The target is an XRE-family helix-turn-helix transcriptional regulator from Catenuloplanes.

Target sequence: MEPIVGGSKEAVQVGHVIRTARRARGWSQSRLIDRLRRQAAEEEYRHVLPSDESFKAMVSRWENGHKVPDINYRGLLCRVLAVEPSDLGLGGS

Starting nanobody, numbered sequentially along the chain: EVQLVESGGGLVQTGDSLRLSCAASGSIFKLYGLAWFRQAPGKQRELVARVSFLGSTKYADFAKVRFTISRDTAKQTVYLQMSSLRPEDTAVYYCAVWRGSKYYWGQGTQVTVSS

The predicted pose of the binder on its target:
Amino acid sequence: MEPIVGGSKEAVQVGHVIRTARRARGWSQSRLIDRLRRQAAEEEYRHVLPSDESFKAMVSRWENGHKVPDINYRGLLCRVLAVEPSDLGLGGS
Amino acid sequence: EVQLVESGGGLVQTGDSLRLSCAASGSIFKLYGLAWFRQAPGKQRELVARVSFLGSTKYADFAKVRFTISRDTAKQTVYLQMSSLRPEDTAVYYCAVWRGSKYYWGQGTQVTVSS
Repeated sequence: MEPIVGGSKEAVQVGHVIRTARRARGWSQSRLIDRLRRQAAEEEYRHVLPSDESFKAMVSRWENGHKVPDINYRGLLCRVLAVEPSDLGLGGS
Repeated sequence: EVQLVESGGGLVQTGDSLRLSCAASGSIFKLYGLAWFRQAPGKQRELVARVSFLGSTKYADFAKVRFTISRDTAKQTVYLQMSSLRPEDTAVYYCAVWRGSKYYWGQGTQVTVSS
């Protein structure tokens, strides 16, 4: 487990879940982004997704515990990575 | 394709122990959280216990003391160890996999606890 690097305990824990779930699938961060875009399209997701460069920077910051994904991204992440909502800090399981 | 195979149910007496098994096919075991639910006649299906793909566990209040969920990665099997069984534990027990938005579950195994 990588050391904590300037994030909150929540951000570090959420980042660990994201990175571990992605690596268990054998995915690069770019592959995770492709899957997030595909999932958003399948759901008719109503928020604008960032450019690939920005998205990769965001994913990196999440995984390293620098930022917590907002609630909409956490929803997509749960569905793409098949993790429980509570593992990403969402209520009600 | 998701395949979940429960086993280990049966008729037991109050106070007995019983271990339920759930075999998960393919790569499901490595990538997904697994859970046990139960449904008594005339009641809603309720969570008993779950284990995330990272190994963390969560229990319903009624199960915290008497039941233990565990997994064996080599056998791709999730267990529910039930002890000190009571007649109110009588139910069909279902293994379930979390697929990101909802659970998918098997056919179930009957547990009947006589007084």

All structures and outcomes here are computer predictions, not measurements.

## Trial 1: position 54

Would mutating the binder's leucine 54 to lysine tighten its predicted grip? No, it loosens it. In the starting design, our first baseline, this CDR2 leucine rests against the target's helical Val17 and Thr20. The variant has no reliable pose, perhaps because a charged tip suits that largely nonpolar patch poorly.

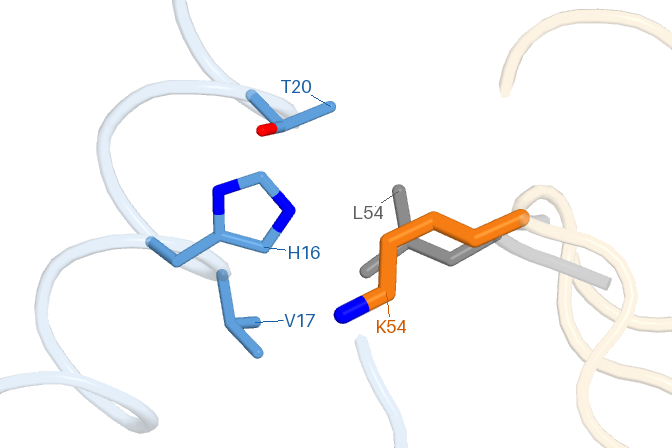
Leucine 54 to lysine, overlaid on the baseline's pose near the target's His16, Val17 and Thr20, with the old side chain gray, the new orange and target residues blue. In every panel, a dashed line is a polar contact in that particular model; a bond that most other predictions lack is treated as absent in the text.

## Trial 2: position 31

Is leucine 31 to valine a help, a hindrance or neither? A predicted hindrance. The CDR1 leucine lies against the target's Ala24 and Arg25. Valine gives no dependable pose and, being shorter, may struggle to reach them.

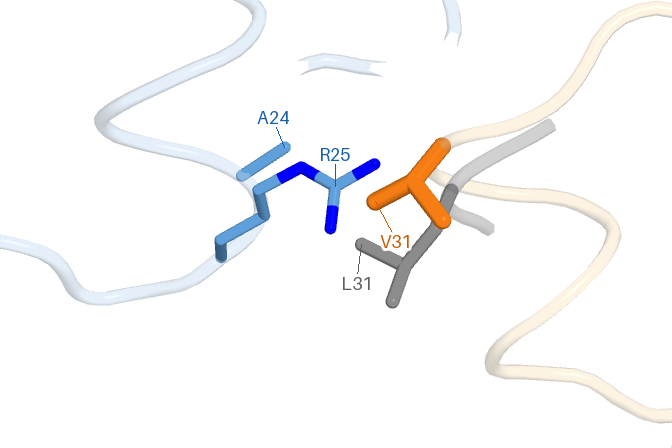
Leucine 31 to valine, with the target's Ala24 and Arg25.

## Trial 3: position 52

How would you classify serine 52 to asparagine? Affinity-enhancing, by prediction. In CDR2, serine only grazes the target's Asp87, whereas asparagine packs against it and forms a hydrogen bond. The longer amide probably brings a donor within reach of the carboxylate. Asn52 joins the baseline.

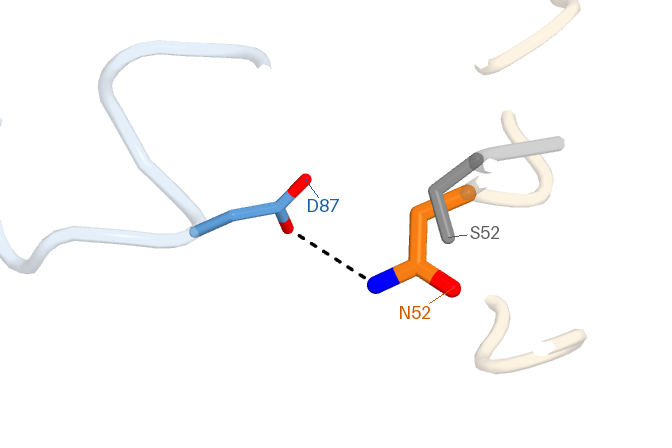
Serine 52 to asparagine, with the target's Asp87.

## Trial 4: positions 33, 50 and 103

Good or bad for binding: glycine 33 to asparagine, arginine 50 to valine and tyrosine 103 to histidine? Very bad, the model says. In the baseline, all three meet the target's Glu84: Gly33 brushes it, Tyr103 hydrogen-bonds to it, and Arg50 forms a salt bridge while also bonding to the target's Ser86. The variant cannot be placed confidently. Losing the charge pair is a plausible cause, but no mutation is tested alone.

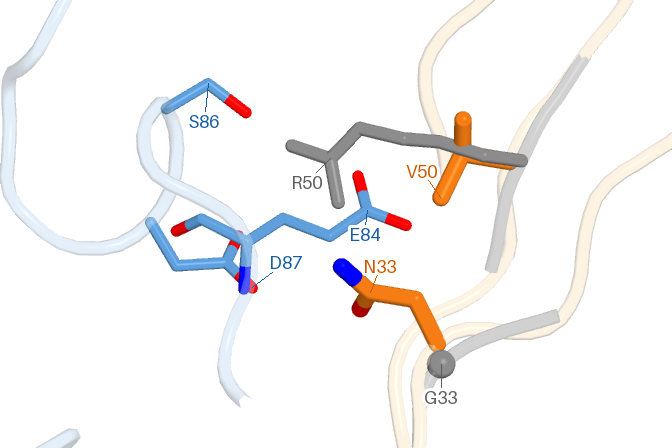
Arginine 50 to valine and glycine 33 to asparagine, overlaid on the baseline's pose near the target's Glu84, Ser86 and Asp87.

## Trial 5: positions 33, 54 and 100

What's the verdict on glycine 33 to leucine, leucine 54 to valine and glycine 100 to leucine? Strongly unfavorable for predicted binding. The baseline's Leu54 now rests on the target's Thr20 alone, while the glycines skim the target at Glu84 and at Cys78, Arg79 and Ala82. No trustworthy pose emerges. Added bulk or a shorter reach at 54 could be responsible.

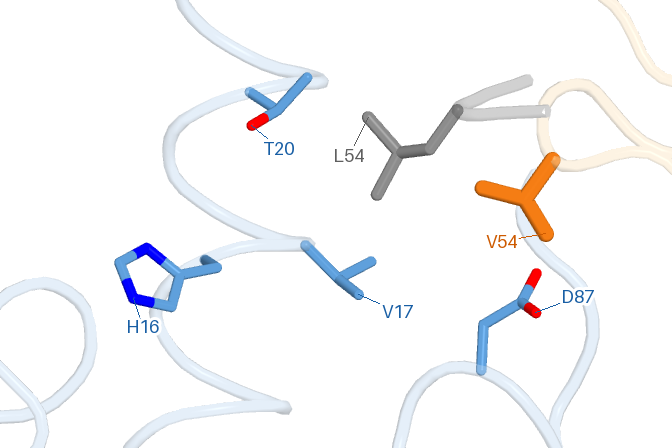
Leucine 54 to valine, with the target's His16, Val17, Thr20 and Asp87.

## Trial 6: positions 31, 32 and 100

Would the binder hold more firmly with leucine 31 to arginine, tyrosine 32 to phenylalanine and glycine 100 to lysine? No, far less firmly in the model. The binder's Leu31 and Tyr32 normally cover the target's Ala24, Arg25 and Ala82, but this variant's placement is uncertain. New positive charges near the target's Arg25 and Arg79 may be repelled, though the effects cannot be separated.

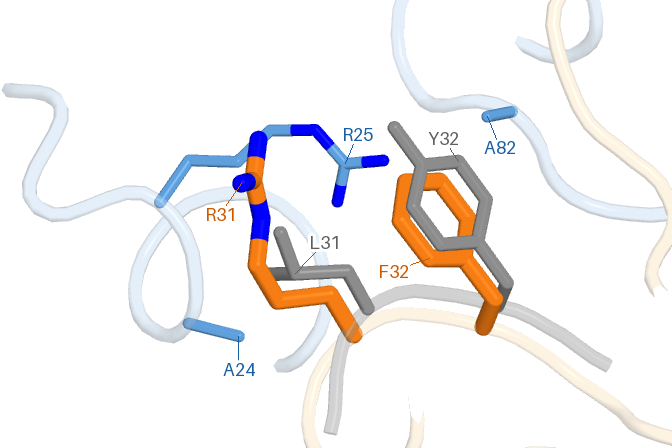
Leucine 31 to arginine and tyrosine 32 to phenylalanine, with the target's Ala24, Arg25 and Ala82.

## Trial 7: position 98

Does tryptophan 98 to arginine help or hinder? It hinders predicted binding greatly. This CDR3 tryptophan spreads across the target from Ala82 to Pro85 and hydrogen-bonds to the Val83 backbone. Arginine yields no convincing pose. It can donate hydrogen bonds too, but probably cannot replace that broad, rigid ring.

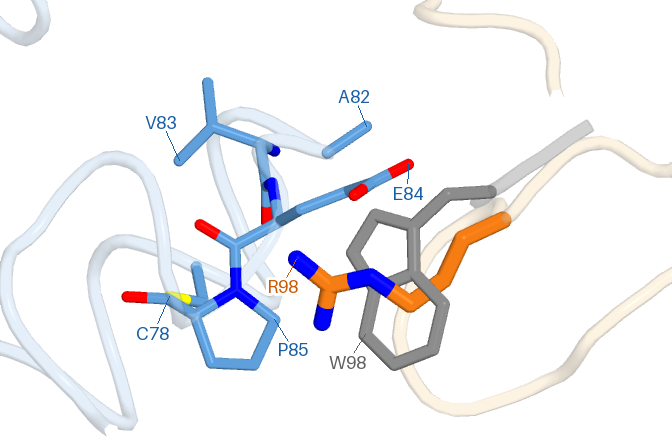
Tryptophan 98 to arginine, overlaid on the baseline's pose near the target's Cys78, Ala82, Val83, Glu84 and Pro85.

## Trial 8: position 103

Does tyrosine 103 to tryptophan enhance affinity, reduce it or leave it alone? It enhances predicted affinity. This CDR3 position trades a hydrogen bond to the target's Glu84 for packing against the same residue. The larger ring apparently more than repays the lost bond, and Trp103 is carried forward.

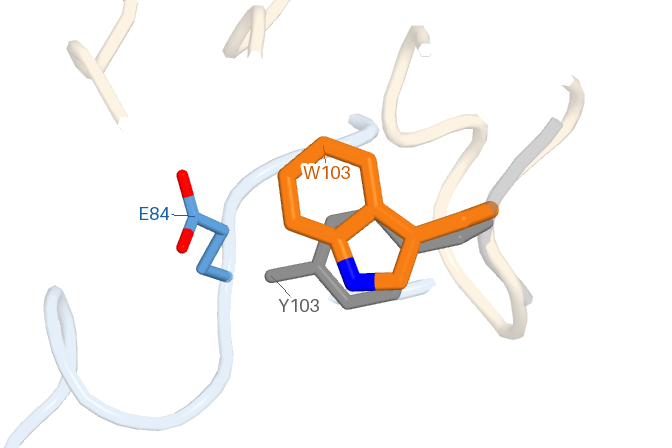
Tyrosine 103 to tryptophan, with the target's Glu84.

## Trial 9: position 54

Is leucine 54 to serine good or bad? Very bad for computed binding. Leucine leans on the target's Thr20, and with serine the complex has no reliable arrangement. In this version of CDR2, a small hydroxyl seems unable to replace that packing.

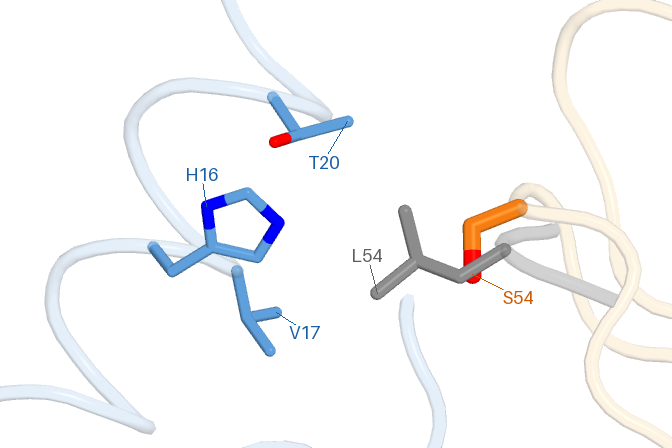
Leucine 54 to serine, with the target's His16, Val17 and Thr20.

## Trial 10: positions 31, 58 and 98

What do you make of leucine 31 to valine, lysine 58 to glutamine and tryptophan 98 to leucine? They are very unfavorable, with much weaker predicted binding and no credible pose. The binder's Lys58 only brushes the target's Ser93, while Leu31 and Trp98 make substantial contacts. Valine already hurt alone, and losing the tryptophan's ring and backbone bond may add to the damage.

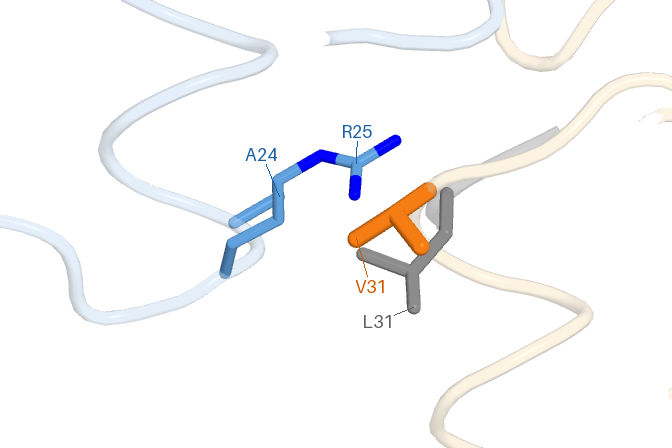
Leucine 31 to valine, with the target's Ala24 and Arg25.

## Trial 11: position 31

Would leucine 31 to alanine give a firmer hold? No, a weaker one is expected. Alanine keeps contact with the target's Arg25 but loses Ala24. Together with valine, this suggests that leucine's length matters.

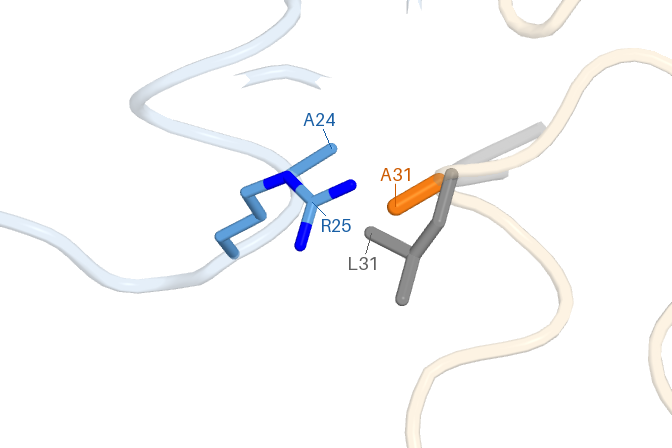
Leucine 31 to alanine, with the target's Ala24 and Arg25.

## Trial 12: positions 53, 54 and 56

Help or hindrance: phenylalanine 53 to leucine, leucine 54 to serine and serine 56 to phenylalanine? A predicted help. Phe53 nestles against the target's Val17, Thr20, Ala21 and Val83, whereas Leu53 only grazes the helix. But Ser54 now hydrogen-bonds to the target's Thr20 and His16, including the histidine's backbone. Position 56, previously without a steady partner, lays its new ring on the target's Gln13 and Val17.

The same serine was very costly alone, so its value appears to depend on its neighbors, which may let the loop sit differently. All three mutations enter the baseline.

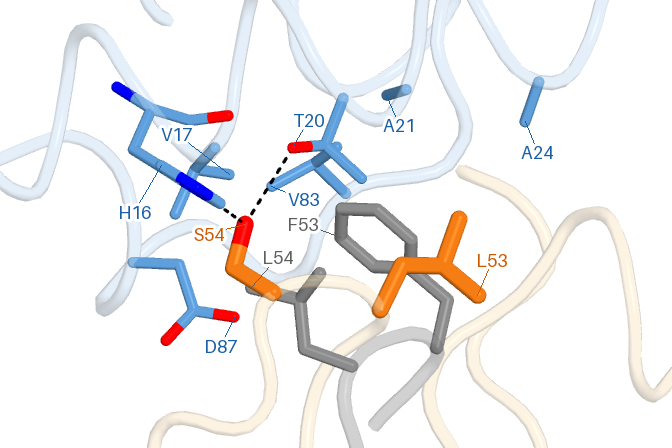
Phenylalanine 53 to leucine and leucine 54 to serine, with the target's His16, Val17, Thr20, Ala21, Ala24, Val83 and Asp87.

## Trial 13: position 32

Where would you class tyrosine 32 to glutamate? As sharply affinity-reducing in the model. The CDR1 tyrosine covers Ala82 in a target loop, and glutamate leaves the pose unresolved. A carboxylate is probably a poor partner for alanine's methyl group.

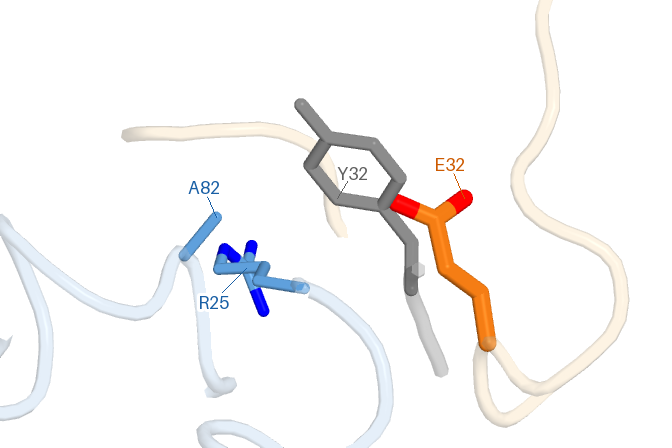
Tyrosine 32 to glutamate, with the target's Arg25 and Ala82.

## Trial 14: positions 53, 54 and 56

Good or bad: leucine 53 to phenylalanine, serine 54 to leucine and phenylalanine 56 to arginine? Bad, by prediction. Phe53 and Leu54 regain their earlier packing, but the serine's hydrogen bonds disappear. Arg56 merely skims the target's His16, giving up the ring's hold on Gln13 and Val17. The recovered contacts seem not to cover those losses.

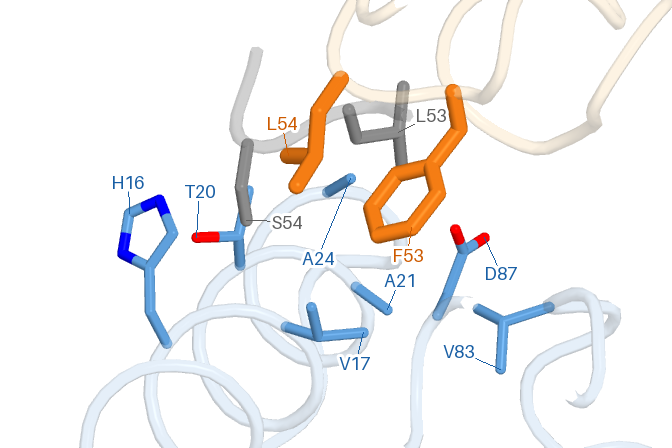
Leucine 53 to phenylalanine and serine 54 to leucine, with the target's His16, Val17, Thr20, Ala21, Ala24, Val83 and Asp87.

## Trial 15: position 54

And the verdict on serine 54 to tyrosine? Unfavorable, with a large predicted loss and no dependable pose. Tyrosine also has a hydroxyl, but its ring probably cannot fit where serine bonds to the target's His16 and Thr20.

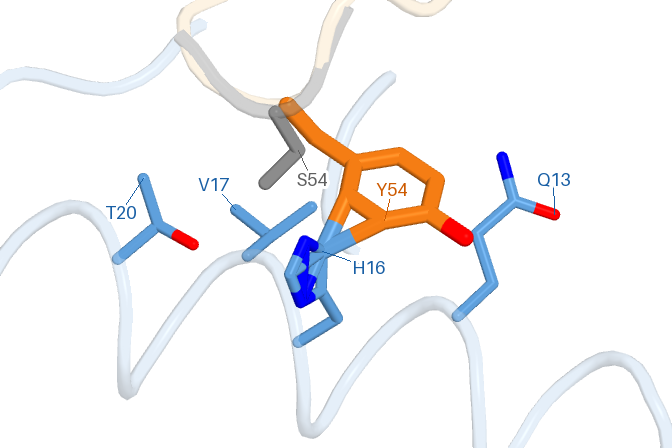
Serine 54 to tyrosine, with the target's Gln13, His16, Val17 and Thr20.

## Trial 16: position 100

Would glycine 100 to aspartate make the binder hold more firmly? Yes, the model says so. This CDR3 glycine brushes the target's Cys78, Arg79 and Ala82, while aspartate has no lasting contact, so the contacts do not explain the gain. Distant attraction to Arg79 or a change in loop shape is conceivable. Asp100 is kept.

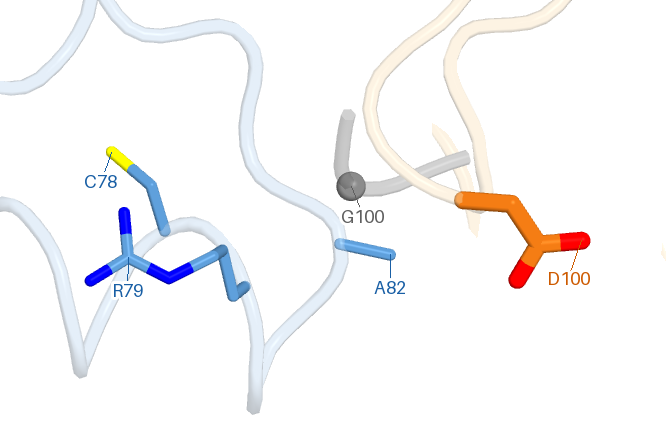
Glycine 100 to aspartate, with the target's Cys78, Arg79 and Ala82.

## What the target wants

The best design carries Asn52, Leu53, Ser54, Phe56, Asp100 and Trp103. It has a confidently modelled interface and is predicted to bind far better than the start.

Final sequence: EVQLVESGGGLVQTGDSLRLSCAASGSIFKLYGLAWFRQAPGKQRELVARVNLSGFTKYADFAKVRFTISRDTAKQTVYLQMSSLRPEDTAVYYCAVWRDSKWYWGQGTQVTVSS

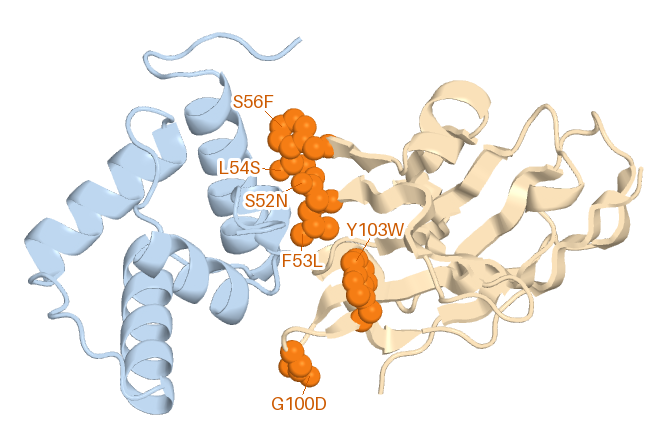
The final complex, with the target pale blue, the binder pale orange and side chains that differ from the start as orange spheres.

Along the target's stretch from Ala82 to Asp87, the predictions favor aromatic rings beside hydrogen-bond donors. The binder's Tyr32, Trp98 and Trp103 supply the rings. Its Arg50 now forms salt bridges with both Glu84 and Asp87, while Asn52 bonds to Asp87 and Lys58 to the Ser86 backbone.

Along the target's helix from Gln13 to Arg25, they favor leucine's nonpolar reach at binder position 31, and a small hydroxyl at 54 provided that Leu53 and Phe56 accompany it. Aspartate is preferred at 100, for reasons that remain unclear.

The predictions argue against shortening Leu31, replacing Tyr32 or Trp98 with charged residues, and putting lysine or tyrosine at 54. Above all, they favor treating positions 53, 54 and 56 as a unit, since the same serine can accompany a loss or a gain depending on its neighbors.